A methionine, lying in a helix just beyond a glycine-rich turn, marks the site studied here on alpha-1,2-fucosyltransferase from Helicobacter. The binder is a 63-residue miniprotein, edited in rounds, each starting from the best design so far, called the template. Every structure and every effect on binding described here comes from computation, not measurement.

Target sequence, possibly one domain of the enzyme: MAFKVVQICGGLGNQMFQYAFAKSLQKHSNTPVLLDITSFDWSNRKMQLELFPIDLPYASEKEIAIAKMQHLPKLVREALKCMGFDRVSKEIVFEYEPKLLKPSRLTYFFGYFQDPRYFDAISPLIKQTFTLPPPPENGNNKKKRKNISASLL

Starting binder: MTEKEFLELYQKLVEKYPDKDVYIIGDSIVIVDKKTREVLAVFDADVDKPYDLFGEVEYIKLD

Predicted structure:
Amino acid sequence: MAFKVVQICGGLGNQMFQYAFAKSLQKHSNTPVLLDITSFDWSNRKMQLELFPIDLPYASEKEIAIAKMQHLPKLVREALKCMGFDRVSKEIVFEYEPKLLKPSRLTYFFGYFQDPRYFDAISPLIKQTFTLPPPPENGNNKKKRKNISASLL
Amino acid sequence: MTEKEFLELYQKLVEKYPDKDVYIIGDSIVIVDKKTREVLAVFDADVDKPYDLFGEVEYIKLD
């Protein structure tokens, strides 16, 4: 089964843009999209998107390797890249590239994709996803509990 | 950025946006609409430019 993989890395803001891109990619390409969260194994950063109700699965090590063409010997992979059969998209110029969302042979996406136009078509879904829950309303001291839980980390 | 610089940024954002909710979540500062609870902007500790959905948050350089 064909699938695409999007890297999640960096801070929460970076992760949010990368998720929004990945969700938009799923919708436009009609293809399963998986998240590569392995960058956090080597980074001082942590995966924080789970504070939101995201709904894309995490890619396994094998799925990541396949998406990056790393299941192939290095010489074969480099030859395919030279022949124009590279499956890896790497954001080099930080400009909006709407063609990335279209169906293609690309299977691994590396970039920050920090442009709201990547997810304009699904903006209500993205805004709904990136909404914090309301503060607790149980009991008679909800202002006090809100002040304790949210402001100082 | 340093922890001190991060906390200074937090204080500046609270002062600049008194009509928003401003939270520290992990290594990030999150600006939230009081009514809708939608995230409007996120500032990460070592990012030069914030995530800004509405153009309401200007770039802040820490010297």
């Amino acid at each position: 089964m064909a699938f695409k993989v999007v890297q999640i890395c960096g801070g929460l803001g970076n992760q949010m843009f990368q998720y929004a891109f990945a969700k938009s990619l799923q919708k436009h390409s009609n293809t399963p999209v998986l998240l590569d969260i392995t960058s956090f194994d080597w980074s001082n950063r942590k995966m924080q998107l789970e504070l939101f109700p995201i709904d894309l699965p995490y890619a396994s090590e094998k799925e990541i390797a396949i998406a990056k063409m790393q299941h192939l010997p290095k010489l074969v992979r480099e030859a395919l890249k030279c022949m124009g059969f590279d499956r890896v998209s790497k954001e080099i110029v930080f400009e909006y590239e709407p063609k990335l969302l279209k169906p293609s042979r690309l299977t691994y996406f590396f970039g920050y994709f920090q442009d709201p136009r990547y997810f304009d078509a699904i903006s209500p879904l993205i805004k709904q996803t990136f909404t914090l829950p309301p503060p607790p309303e149980n009991g008679n001291n909800k202002k006090k509990r809100k002040n304790i839980s949210a402001s100082l980390l | 950025m340093t922890e001190k610089e991060f906390l200074e940024l937090y204080q500046k954002l609270v002062e600049k946006y008194p009509d928003k909710d401003v939270y520290i979540i992990g290594d990030s500062i999150v600006i939230v609409d009081k009514k809708t609870r939608e995230v409007l902007a996120v500032f990460d500790a070592d990012v030069d430019k914030p995530y800004d959905l509405f153009g309401e948050v200007e770039y802040i350089k820490l010297d």

That methionine is the target's M16, and the binder's V39 and V42 start out against it. Nearby, the backbones of binder R37 and V39 hydrogen-bond to those of target L132 and F130. Edited positions always belong to the binder.

What follows from Y to N at position 51, where the tyrosine lies on a strand against target G13 and F17? Predicted affinity is essentially unchanged, and the template stays. The asparagine keeps both contacts and hydrogen-bonds to target Q114, which may offset the loss of the ring.

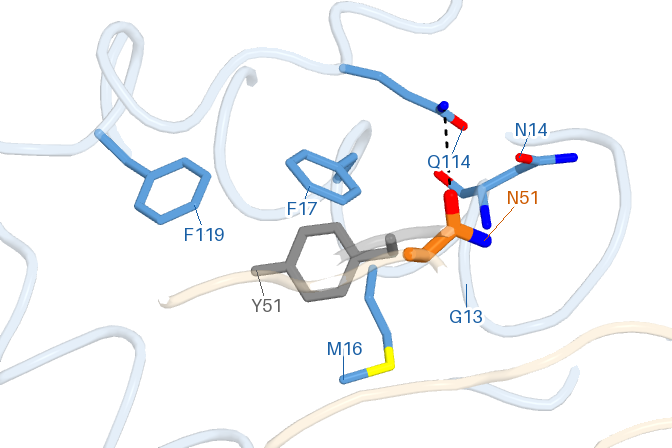
Y to N at position 51 near target G13, F17 and Q114, with the old side chain gray, the new one orange and target residues blue. Throughout, dashed lines are the polar contacts of just the one model drawn; only those that persist from model to model count as bonds in the text.

How does D to A at position 27 fare, given that this loop aspartate only grazes target R45 and Q48? It is expected to leave affinity about level and is not kept. The alanine makes no lasting contact, the binder shifts, and its I24 leaves target L153. The aspartate probably contributes little in this pose.

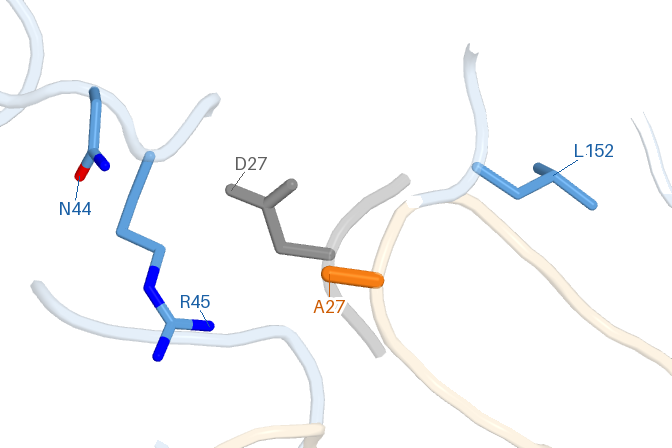
D to A at position 27, with target N44, R45 and L152.

What about D to E at position 21, a strand site clear of the target, together with G to A at position 26, a loop site brushing target Q48? Again no real change in affinity is expected, so the template stands. The glutamate stays clear and the alanine still only brushes Q48, consistent with both lying at the margins.

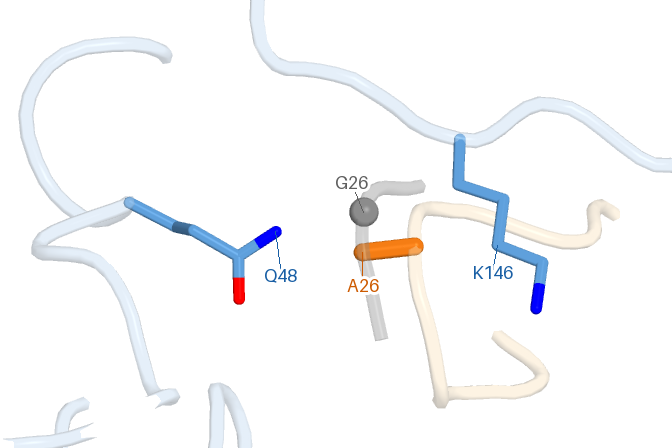
G to A at position 26, with target Q48 and K146.

The loop aspartate at position 46 forms a salt bridge with target R45, so what does D to L do there? Affinity is expected to hold steady, and the edit is set aside. Leucine rests against the same arginine, suggesting that nonpolar contact can stand in for this charge pair.

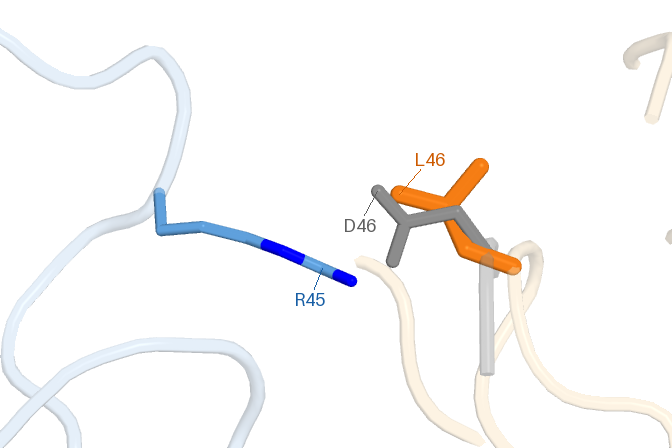
D to L at position 46, beside target R45.

What comes of I to W at position 24, on the first strand, where the isoleucine touches target L153? The two designs are about even in predicted affinity, and the template remains. Tryptophan lies against target R145 instead, apparently trading one contact near the end of the target chain for another.

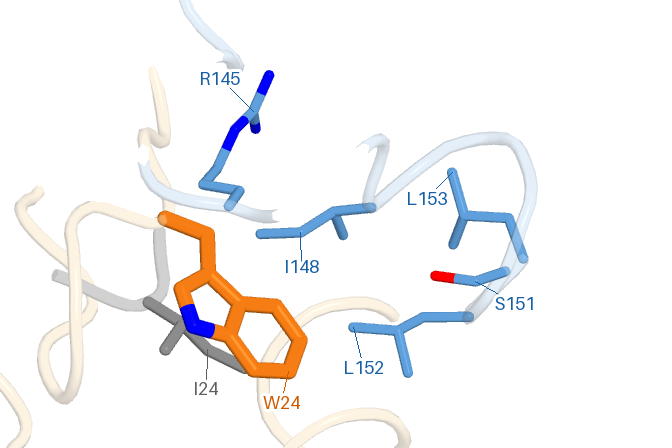
I to W at position 24, with target R145, I148 and L153.

How does the binder respond to S to M at position 28 with R to H at position 37? The strand serine touches target L12, while the loop arginine hydrogen-bonds to the backbone at target L132 and P133 and leans on P135. The pair is expected to reduce affinity sharply and is dropped. No reliable binding pose emerges, so the new contacts are unknown. Methionine could crowd L12, or histidine could lack arginine's reach, but neither edit can be singled out.

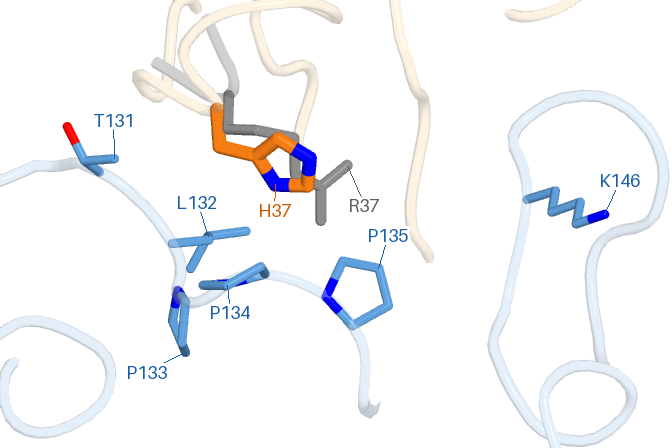
R to H at position 37, with target L132, P133 and P135.

What happens with E to V at position 38, where the loop glutamate lies against target K127? This edit is expected to enhance affinity greatly, and it becomes the template. Valine still touches K127, but the binder settles differently: its E56 forms a salt bridge with that lysine, V39 reaches target L132 and F54 reaches target I126. Binder contacts from I24 to target L153 and from V42 to target M16 are lost. A likely reading is that valine suits the lysine's hydrocarbon stem and leaves its charged tip to E56.

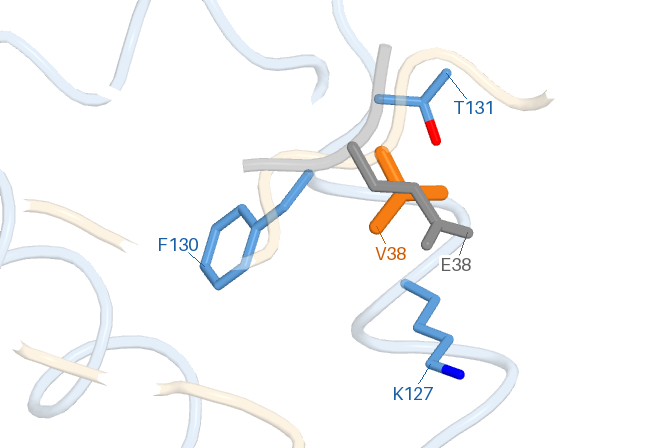
E to V at position 38, with target K127, F130 and T131.

On this template, what is the effect of Q to E at position 11 plus L to Y at position 53? The helix glutamine has no lasting target contact, and the loop leucine sits against target M16 and F17. Together they are expected to reduce affinity and are not adopted. The glutamate stays clear, while tyrosine keeps the leucine's partners, reaches target F119 and hydrogen-bonds to the backbone of target G13. However, the pose moves, parting binder R37 from target P133 and P135, and binder D44 from its salt bridge with target R45. Those losses may outweigh the gains.

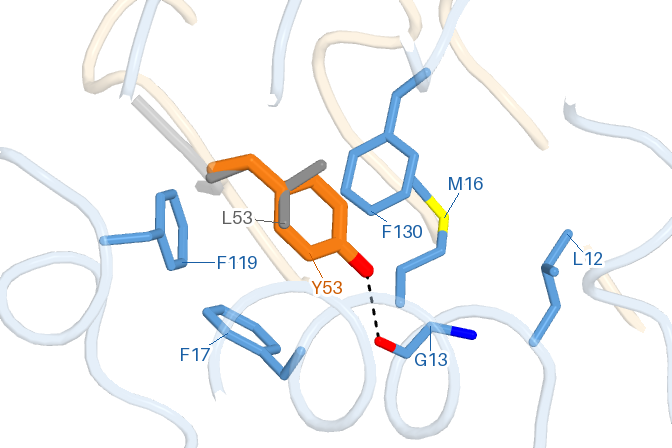
L to Y at position 53, with target G13, M16, F17 and F119.

What does E to Y at position 56 do, replacing the loop glutamate paired with target K127? It is expected to reduce affinity, so the glutamate stays. Tyrosine finds no stable partner, and binder R37 again loses target P133 and P135. Removing the negative charge beside the lysine is the simplest explanation.

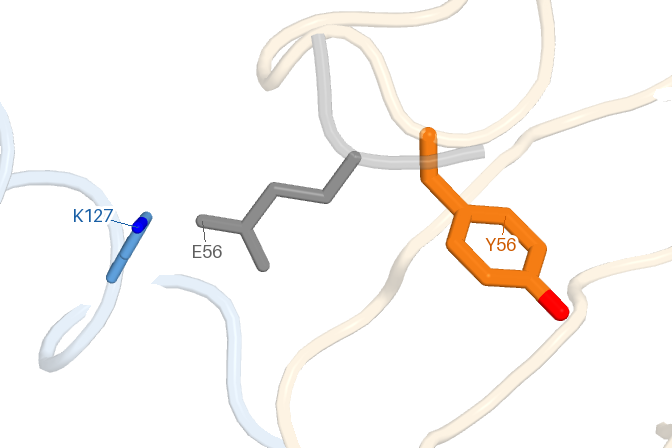
E to Y at position 56, beside target K127.

And L to Y at position 53 alone, where the leucine meets target M16 and F17? Affinity is expected to stay much the same, and the template is retained. Tyrosine again adds target F119 and the G13 hydrogen bond, while binder D44 loses target R45, so gains and losses may cancel. The earlier decline therefore seems to involve E11, at least alongside this tyrosine, though E11's lack of contacts leaves the reason unclear.

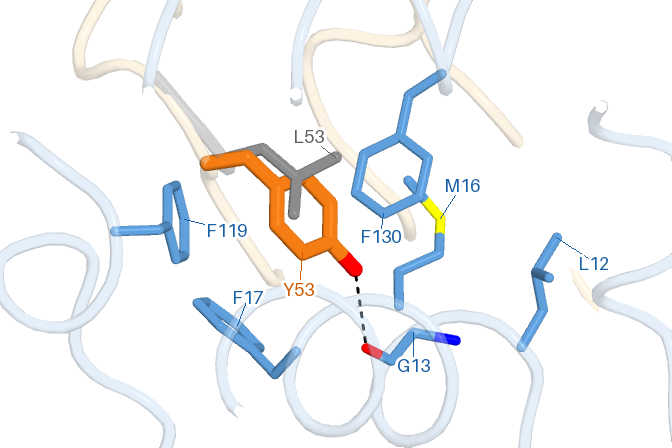
L to Y at position 53 as a single edit, with target G13, M16, F17 and F119.

What results from V to T at position 38 with Y to N at position 51? The valine touches target K127, and the tyrosine now meets target G13, N14, F17 and Q114, hydrogen-bonding to N14. The combination is expected to reduce affinity and is discarded. Threonine stays on K127, asparagine gives up N14 for a hydrogen bond to Q114, and binder D44 loses target R45. A more polar position 38 may be the cost, but the asparagine was neutral only on the older template, so either edit could be responsible.

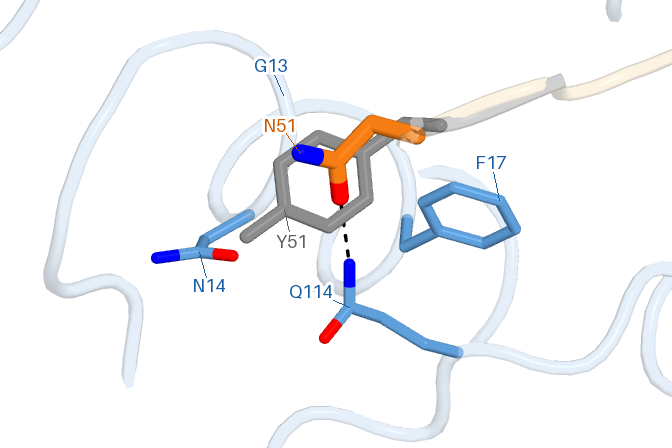
Y to N at position 51, with target G13, N14, F17 and Q114.

How does V to H at position 42 turn out, where the strand valine sits against target G13? It is expected to reduce affinity severely, and valine is kept. Histidine holds that contact and even hydrogen-bonds to the glycine's backbone, but binder Y51 loses target N14. Glycine lets a partner come very close, so a larger, polar ring probably fits poorly here.

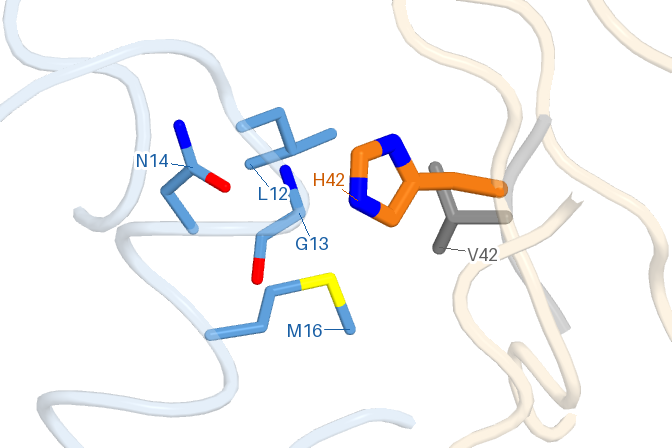
V to H at position 42, with target L12, G13, N14 and M16.

What of L to A at position 7, a helix site away from the target, with I to M at position 24, where the isoleucine now touches target I148? These edits are expected to reduce affinity and go no further. Neither new residue holds a target contact, and binder V32 and R37 lose target L132 and P135, respectively. The lost contacts could explain it, as could looser packing within the binder around the alanine.

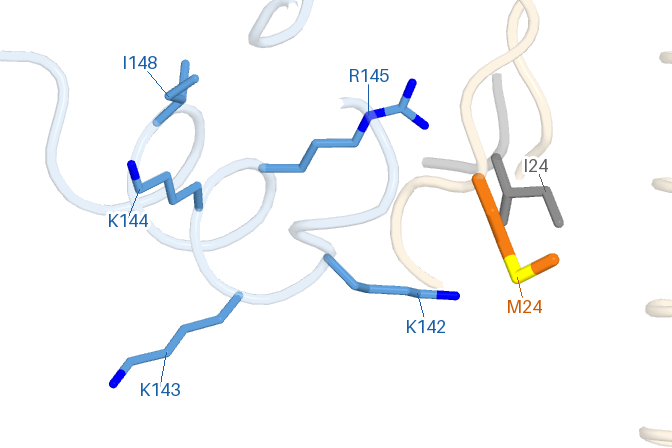
I to M at position 24, with target R145 and I148.

What follows from V to W at position 39 and E to W at position 56? The loop valine nestles against target M16, F52 and L132, with its backbone bonded to F130, and the glutamate pairs with target K127. A large reduction in affinity is expected, so the template stands. W39 keeps the valine's contacts and adds target L12 and the side of F130, but the binder shifts and W56 has no lasting partner. The missing salt bridge probably hurts, and bulk at position 39 may add strain, though that edit is not tested alone.

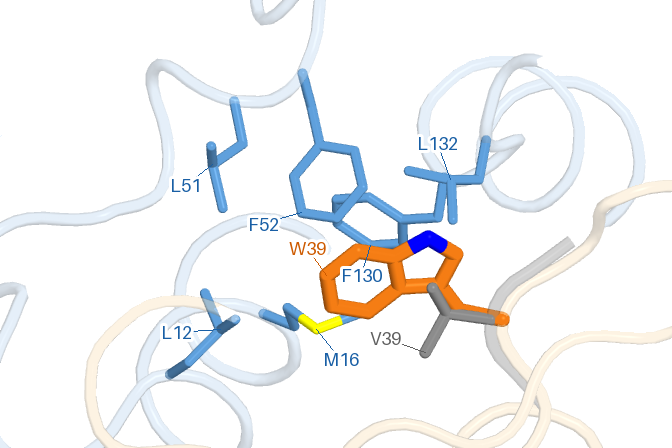
V to W at position 39, with target L12, M16, F52, F130 and L132.

How do I to L at position 24 and V to E at position 38 fare, where the old residues touch target I148 and K127, respectively? They are expected to reduce affinity steeply and are rejected. Leucine loses its hold on the target. Glutamate still lies against K127, but binder E56 loses its salt bridge, and binder R37 leaves target P133 and P135. This largely mirrors the earlier gain from valine, pointing to position 38, although the leucine may contribute.

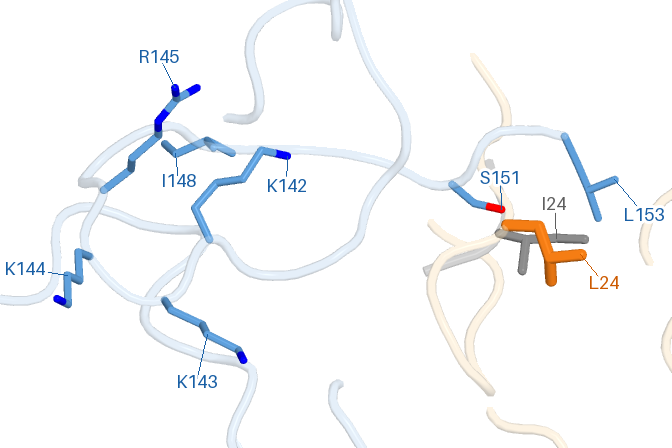
I to L at position 24, with target R145, I148 and L153.

What happens with Q to E at position 11 and P to F at position 50, helix and strand sites that both lack lasting target contact? The pair is expected to enhance affinity and becomes the template. Neither new residue engages the target, but binder K49 gains a hydrogen bond to target Q114. Replacing proline may let the strand position its neighbor better, though the contacts cannot divide the credit between the edits.

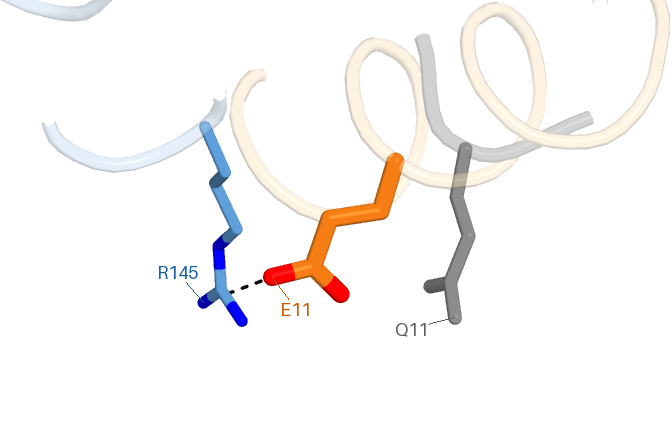
Q to E at position 11, with target R45's counterpart in this view being R145.

This design, carrying E11, V38 and F50, is the best overall. Its modelled interface is confident, and it is expected to enhance affinity greatly over the start.

Final binder: MTEKEFLELYEKLVEKYPDKDVYIIGDSIVIVDKKTRVVLAVFDADVDKFYDLFGEVEYIKLD

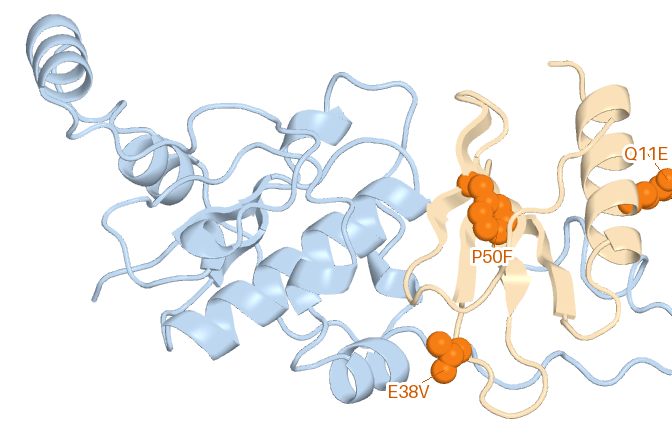
The whole final complex, with the target pale blue, the binder pale orange and the side chains that differ from the start as orange spheres.

For this target, the predictions favor a binder whose backbone at positions 37 and 39 pairs with target L132 and F130, with nonpolar side chains covering the patch around target M16, F17 and F52. Valine suits position 39, leucine or tyrosine serves at 53, and a compact valine is favored at 42 against target G13. Target K127 is best met by nonpolar valine at 38 and negatively charged glutamate at 56, with binder F54 alongside. Binder Y51 and K49 engage target Q114, and acidic residues face target R45, although those at 27 and 46 were each replaceable on the starting design.

The predictions argue against glutamate at 38, histidine at 42 and aromatic replacements at 56. More tentatively, they favor keeping binder I24, S28 and R37. An extra hydrogen bond or a bigger side chain is not enough in itself, particularly when it comes with the loss of contacts elsewhere.